Biochemist: The target is a DUF5655 domain-containing protein from Desulfovibrio: MNNSQQEFEAFLQAWEEDQLKLKPYCLKLYETLKQNQQIIFDYKARPNVSYSLRASFTQAKGKFSSRPLFVLLDIIDDEPESRWLSVCFYADMINDQDELGDFVPKGLLGEDALCFNLDEENANLLEYVVKRLNEAINNAK

The starting antibody Fv, numbered sequentially along each chain, is: VH: QVQLQESGPGLVAPSQSLSITCTVSGFSLTDYIVNWVRQPPGKGLEWLGMISYSGSIYYNSALKSRLSISKDNSKSQVFLKMNSLHTDDTARYYCARTRRLAMSYWGQGTTVTVSS VL: DIVLTQSPASLSASVGETVTITCRASGNDGLYVAWYQQKQGKSPQLLVYYASRLADGVPSRFSGSGSGTQYSLKINSLQPDDFGSYYCQHYDIPWTFGGGTKLEIK

Here is the predicted structure of the unmutated complex.
Amino acid sequence: MNNSQQEFEAFLQAWEEDQLKLKPYCLKLYETLKQNQQIIFDYKARPNVSYSLRASFTQAKGKFSSRPLFVLLDIIDDEPESRWLSVCFYADMINDQDELGDFVPKGLLGEDALCFNLDEENANLLEYVVKRLNEAINNAK
Amino acid sequence: QVQLQESGPGLVAPSQSLSITCTVSGFSLTDYIVNWVRQPPGKGLEWLGMISYSGSIYYNSALKSRLSISKDNSKSQVFLKMNSLHTDDTARYYCARTRRLAMSYWGQGTTVTVSS
Amino acid sequence: DIVLTQSPASLSASVGETVTITCRASGNDGLYVAWYQQKQGKSPQLLVYYASRLADGVPSRFSGSGSGTQYSLKINSLQPDDFGSYYCQHYDIPWTFGGGTKLEIK
Repeated sequence: MNNSQQEFEAFLQAWEEDQLKLKPYCLKLYETLKQNQQIIFDYKARPNVSYSLRASFTQAKGKFSSRPLFVLLDIIDDEPESRWLSVCFYADMINDQDELGDFVPKGLLGEDALCFNLDEENANLLEYVVKRLNEAINNAK
Repeated sequence: QVQLQESGPGLVAPSQSLSITCTVSGFSLTDYIVNWVRQPPGKGLEWLGMISYSGSIYYNSALKSRLSISKDNSKSQVFLKMNSLHTDDTARYYCARTRRLAMSYWGQGTTVTVSS
Repeated sequence: DIVLTQSPASLSASVGETVTITCRASGNDGLYVAWYQQKQGKSPQLLVYYASRLADGVPSRFSGSGSGTQYSLKINSLQPDDFGSYYCQHYDIPWTFGGGTKLEIK
């Protein structure tokens, strides 16, 4: 476990449940990523503003291997007790069939992005985003 | 109604210190980030720093040695202090409230002139 | 620190035209860009945040896009009230502004 991953796990352990109750959503997304031992993390903390977790593969070989990440998870903390999540994928790595993502032209490292906001309790949206995350994991290999 | 109002000295001599107060209403300083931004005459915007809802402070790297930001939550006031003033510090100074990482509400600004 | 280079520095256009303003970042930051409008003598106002999301009350003829190190603000069908200065801002700490673009009526 690298230093970034250890720092992110310390952040998660220190995160007390807040009014929006979205820590379990963040944990679900992280545990989904953590199941694959070839995924590595880059974590940047901006205390009481935002926390970013980027995921990549150490040995990616496919058509997307030139990308420095395959998913960006942001935890936004600019208001008390109200941490919420933004999950961004490259648009061509997932199938957003239900059109639930925000399409952001060239918004992720110069390429089109689909971003999902988990900013209220919505178990169906979390499940949908986890499926999209598994698609991105499979395509990033 | 969200409002921010800056109050400053107007005219200050070089080498002296600048103090500006941002008085807020319609929200609590324990709930939002407040930023300081300045704009020299005829020029662009320059971010000076911010104080978070919990009191964490971040500064413009080039100005950090001369800046101090603080707040008094009970008085609904945010303070900017800048030391060792130069004529280049002449500007309109704004405070602004952040939501979702962007400055969505701004004060009207107060002009500070640094001149002998 | 991220340096933002905004272009053009000034631009003349007619009512009804479409214009694009660009902002180039020295680093690779993803979606941490906002755009502000400042009319002469007034405080800045937020137009776009998170690269492409419109602030409340902003007309849909404004749109933002991001591109790794390049970000754009597009204004379709310019109205008289759109003339003024526009600033991009990067908000991955420390926060920084671009140099601004003055949009003038032709």

All structures and binding outcomes here are computed, not measured.

What does VH D31N do?

Structural biologist: It is computed to be neutral, so the starting design remains the current lead. VH D31, in CDR-H1, only grazes the target's D78, E79 and P80, while the asparagine rests against P80. Removing a negative charge beside acidic residues brings no clear gain here.

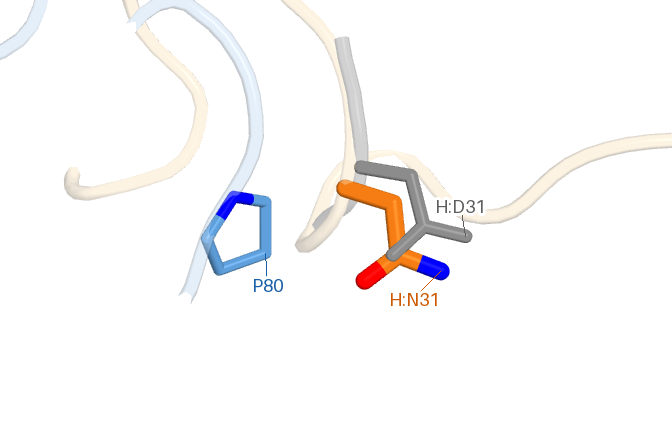
VH D31N beside P80, with the old side chain in gray, the new one in orange and target residues in blue. Here and below, any dashes link polar atoms that lie close in one sampled model; the text goes by what most predictions agree on, which may be fewer bonds.

Biochemist: What about VH T98N/R99H, in CDR-H3?

Structural biologist: The pair is computed to be strongly favorable and becomes the current lead. VH R99 trades its salt bridge with the target's E79 for a histidine hydrogen bond, and the backbone of VH R100 also bonds to E79. VH N98, like the threonine, makes only glancing contact. The loop may fit this acidic stretch better, but neither edit can take the credit alone.

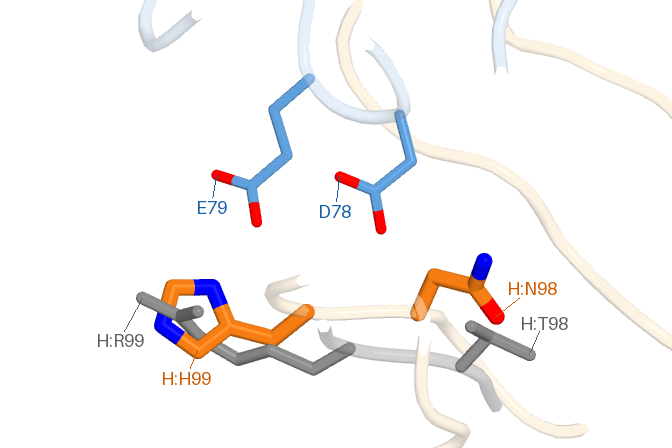
VH T98N/R99H with the target's D78 and E79.

Biochemist: And VH D31S?

Structural biologist: This edit is computed to be favorable, and it joins the current lead. Both aspartate and serine sit at the fringe of the target's D78 to E81 loop, so direct contacts explain little. A small, uncharged side chain may suit that acidic loop, although asparagine's result on the earlier design suggests that losing the charge is not the whole story.

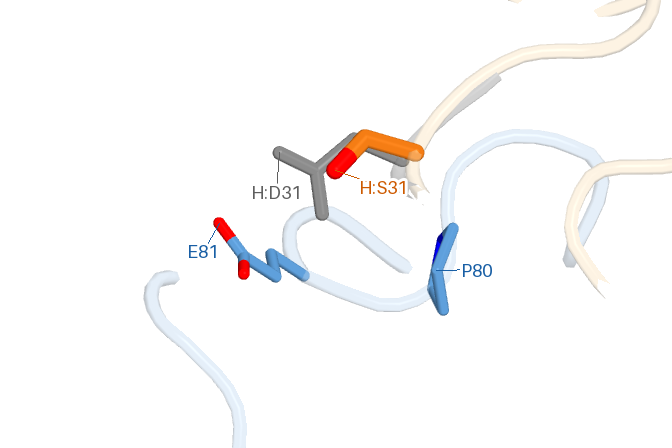
VH D31S near the target's P80 and E81.

Biochemist: How does VL Y50N fare in CDR-L2?

Structural biologist: It is computed to be highly unfavorable, and the tyrosine stays. VL Y50 hydrogen-bonds to the target's D74 and S86 and lies against both, as well as W84. Asparagine merely brushes W84 and N117. It is polar too, but probably lacks the reach and broad ring needed to cover these strands.

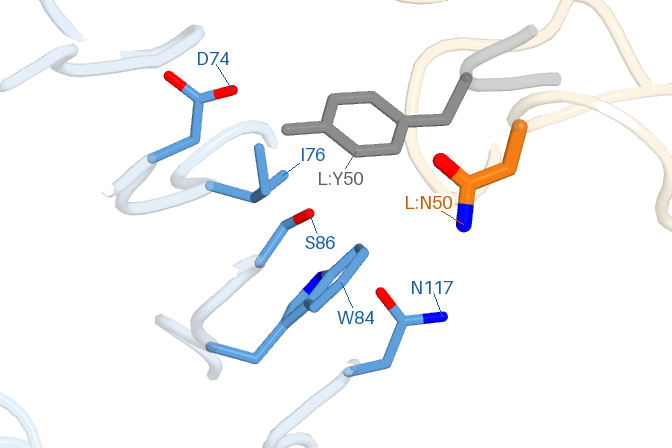
VL Y50N with the target's D74, W84, S86 and N117.

Biochemist: What happens with VL Y91T, in CDR-L3?

Structural biologist: The variant is computed to be much more favorable and takes over as the current lead. VL Y91 has no steady contact with the target, and threonine only skims V49. Elsewhere, VH S31 gains a hydrogen bond to the target's E81, and VH I33 and VH M50 settle against N48, while some CDR-H2 packing is lost. I infer an indirect effect: removing the bulky ring may let the loops seat differently.

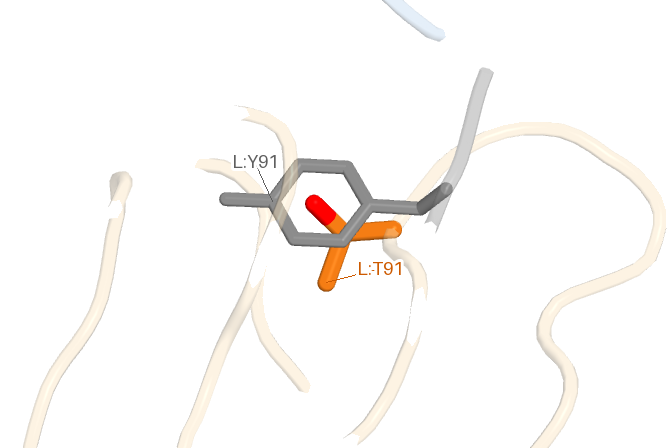
VL Y91T, with no target residue close enough to be drawn.

Biochemist: Suppose we take VL Y32R, in CDR-L1.

Structural biologist: That is computed to be unfavorable, so it is dropped. VL Y32 hydrogen-bonds to the target's R46, S50, S52 and D74, and packs against R46, V49, S50 and D74. Arginine keeps the serine bonds and forms a salt bridge with D74, but puts positive charge beside R46. That repulsion and the lost ring packing plausibly outweigh the new ion pair.

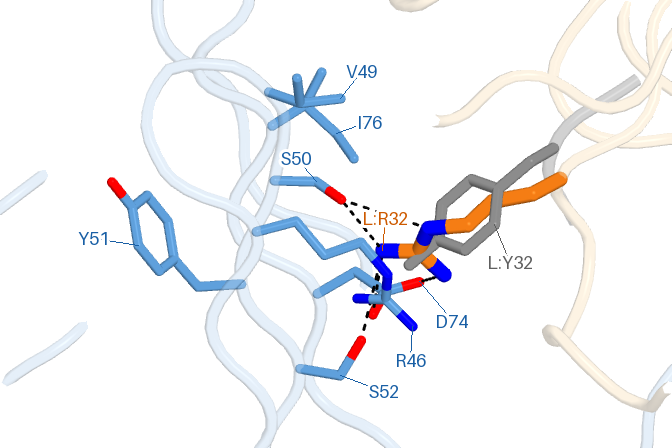
VL Y32R among the target's R46, V49, S50, S52 and D74.

Biochemist: Does VL R53K make a difference?

Structural biologist: It is computed to be about neutral, and the current lead keeps arginine. At this CDR-L2 position, both residues form a salt bridge with the target's D102 and pack against D102 and N117. A long, positive side chain of either kind seems to serve.

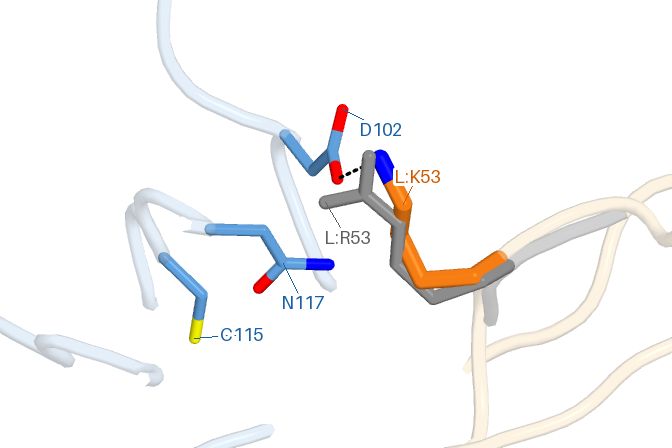
VL R53K with the target's D102 and N117.

Biochemist: What is the result for VH Y53G, in CDR-H2?

Structural biologist: The computed outcome is essentially unchanged, so the edit is not adopted. VH Y53 hydrogen-bonds to the target's N48 and D77 and leans on N48 and P80, whereas glycine makes no steady contact. VL R53 gains a hydrogen bond to the target's N117, but the contacts don't really explain the tolerance. A well-connected residue can still be dispensable.

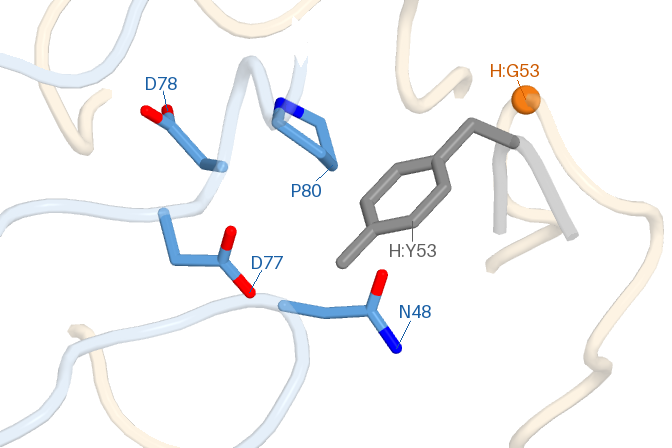
VH Y53G with the target's N48, D77 and P80.

Biochemist: And VL D92T, in CDR-L3?

Structural biologist: This is computed to be neutral as well, leaving the current lead as it is. Aspartate and threonine both rest against the target's V49. VL D92 forms salt bridges with the target's K44 and R46 in the starting design but not in the current lead, which may be why its charge is expendable.

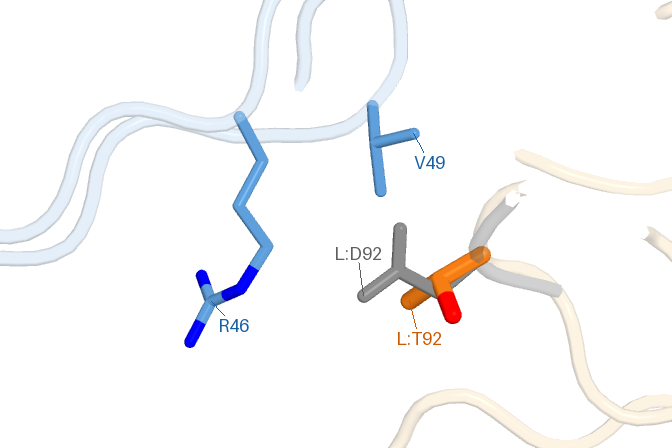
VL D92T near the target's R46 and V49.

Biochemist: How about VH Y32F/VL D92Y?

Structural biologist: Together they are computed to be unfavorable, and neither is kept. In CDR-H1, VH F32 lies against the target's E79 just as tyrosine does. VL Y92 retains contact with V49 and adds R46, while VH Y53 loses its bond to the backbone of the target's N48. These contacts give no clear cause, and I can't assign the setback to either edit.

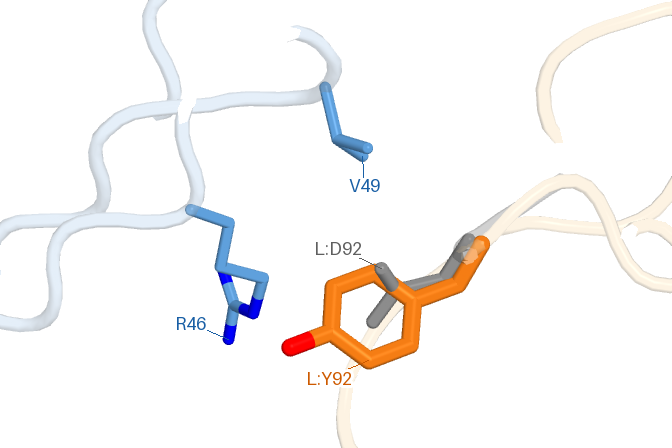
VL D92Y with the target's R46 and V49.

Biochemist: What does VH I33V/VL D92G give?

Structural biologist: A result computed to be strongly unfavorable, so the current lead stands. In CDR-H1, VH I33 packs on the target's N48 and D78, but the shorter valine reaches only D78. VL G92 gives up the contact with V49, and glycine may also loosen CDR-L3. Both edits remove packing around neighboring target residues, and either or both could be responsible.

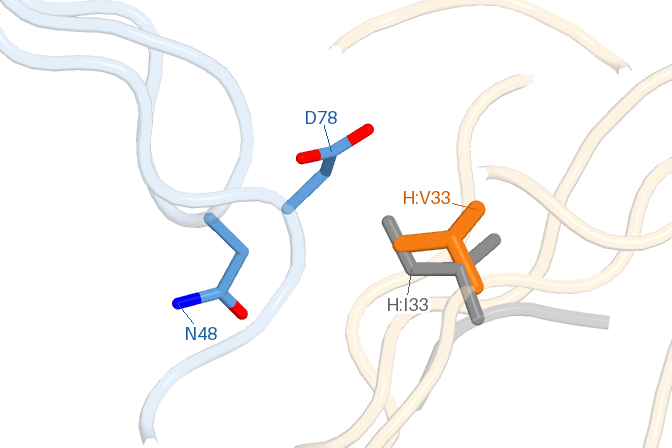
VH I33V with the target's N48 and D78.

Biochemist: What about VL Y32K?

Structural biologist: It is computed to be unfavorable by a wide margin and is set aside. The tyrosine's network with the target's R46, V49, S50, S52 and D74 disappears, leaving lysine in faint contact with D74. Arginine preserves part of that network and suffers less. The site appears to value a flat, hydrogen-bonding side chain more than a charge complementary to D74.

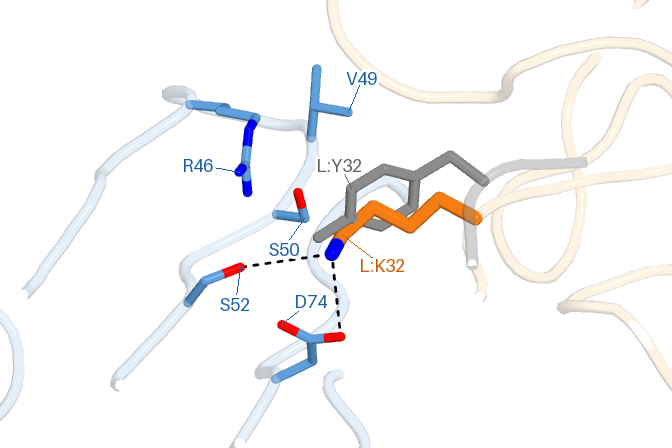
VL Y32K with the target's R46, S50, S52 and D74.

Biochemist: How does VH N98K/VL D29Y come out?

Structural biologist: The combination is computed to be very unfavorable and is not carried forward. In the current lead, VH N98 hydrogen-bonds to and packs against the target's D78. Lysine makes a salt bridge there and bonds to the backbone of N48 and D77. In CDR-L1, however, VL D29 has salt bridges with the target's K44 and R46, and tyrosine finds no steady partner. Losing them is a plausible cause, though the lysine may also fit poorly.

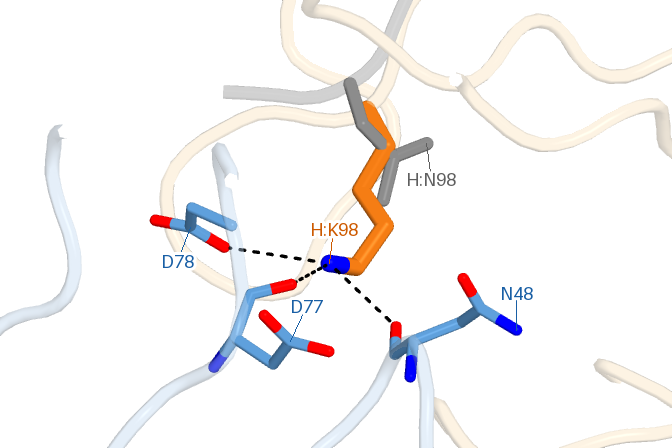
VH N98K with the target's N48, D77 and D78.

Biochemist: And VH S31Y/R100K?

Structural biologist: Overall it is computed to be neutral, so the current lead is retained. VH Y31 packs against the target's E81 in place of serine's hydrogen bond. In CDR-H3, VH K100 loses arginine's salt bridge with the target's D119 and only brushes D78, E79 and W84. Both changes may be minor, or they may offset each other.

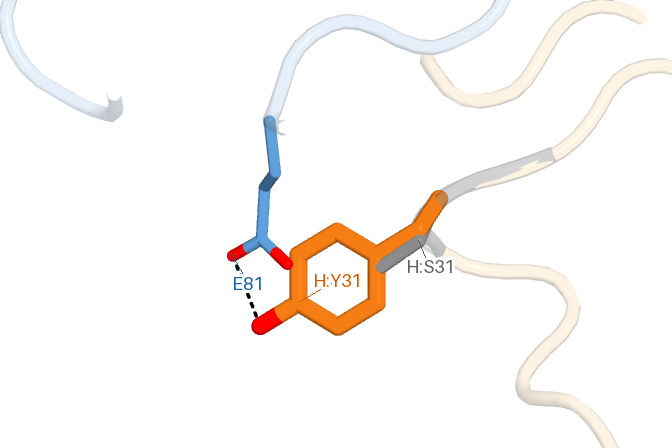
VH S31Y beside the target's E81.

Biochemist: What follows from VH Y32E?

Structural biologist: It is computed to make little difference and is not taken up. Glutamate lies against the target's E79 as tyrosine does, despite bringing like charges together. Perhaps water screens the repulsion. The aromatic ring does not appear essential here.

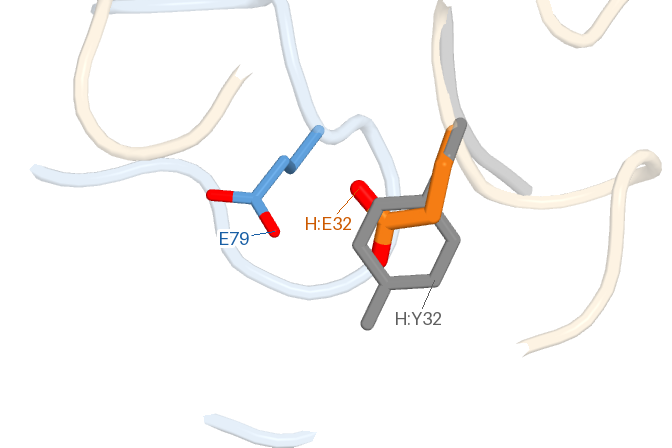
VH Y32E beside the target's E79.

Biochemist: Does VL I93L matter, in CDR-L3?

Structural biologist: The swap is computed to be neutral, and isoleucine stays. Both side chains pack against the target's V49. They match in size and hydrophobicity, and this contact seems indifferent to where they branch.

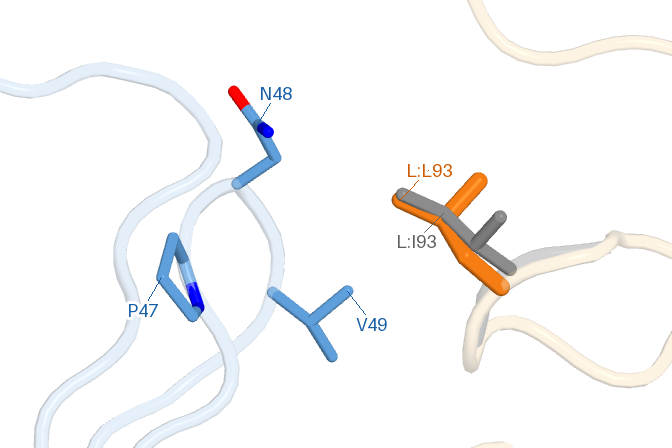
VL I93L near the target's P47, N48 and V49.

Biochemist: And VH L101F, in CDR-H3?

Structural biologist: That one is computed to be sharply unfavorable, so leucine is kept. VH L101 nestles among the target's V49, I76 and D78, with its backbone bonded to D78. Phenylalanine retains that bond and the I76 contact, but packs on S50 instead of V49 and D78. VH I33 and VH M50 also lose their hold on the target's N48. The ring is probably too bulky, shifting the surrounding interface.

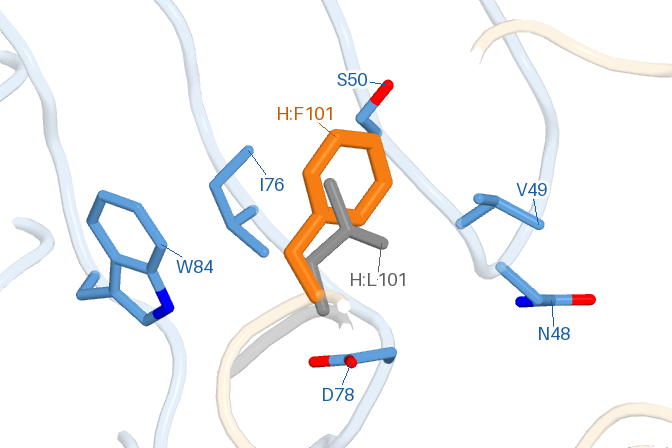
VH L101F with the target's V49, S50, I76 and D78.

Biochemist: Which design is best overall?

Structural biologist: The one carrying VH D31S/T98N/R99H and VL Y91T. It is computed to be far more favorable than the start, with a confidently predicted interface. Its sequence is: VH: QVQLQESGPGLVAPSQSLSITCTVSGFSLTSYIVNWVRQPPGKGLEWLGMISYSGSIYYNSALKSRLSISKDNSKSQVFLKMNSLHTDDTARYYCARNHRLAMSYWGQGTTVTVSS VL: DIVLTQSPASLSASVGETVTITCRASGNDGLYVAWYQQKQGKSPQLLVYYASRLADGVPSRFSGSGSGTQYSLKINSLQPDDFGSYYCQHTDIPWTFGGGTKLEIK

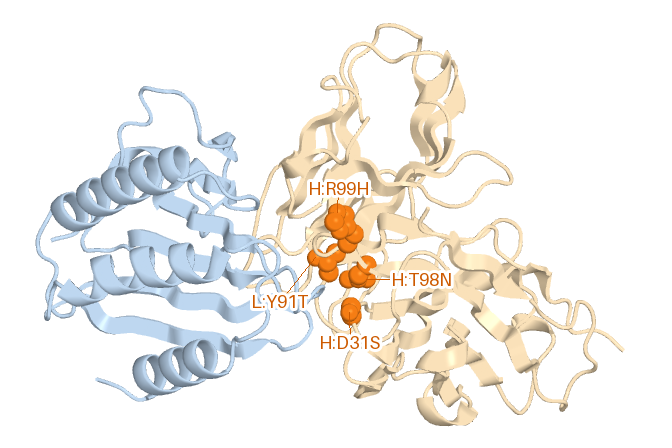
The final complex, with the target in pale blue, the binder in pale orange and side chains that differ from the start as orange spheres.

Biochemist: So what does this target want from a binder?

Structural biologist: The predictions favor tyrosines at VL 32 and VL 50, combining ring packing with hydrogen bonds around the target's D74, and leucine at VH 101 against V49 and I76. Along the target's acidic D78 to E81 loop, they favor uncharged polar residues: serine at VH 31, and asparagine with histidine at VH 98 and VH 99, supported as a pair. At VL 91, threonine is preferred to tyrosine.

On evidence from paired edits only, they also support keeping VL D29 opposite the target's K44 and R46, VH I33 against N48, and a modest side chain at VL 92. Either arginine or lysine suits VL 53, facing the target's D102, and there is latitude at VH 32, VH 53 and VL 93.

They argue against a positive charge at VL 32, a short amide at VL 50 and a bulky ring at VH 101. A new salt bridge alone is no reason to expect better binding, since close fit appears to matter more on this surface.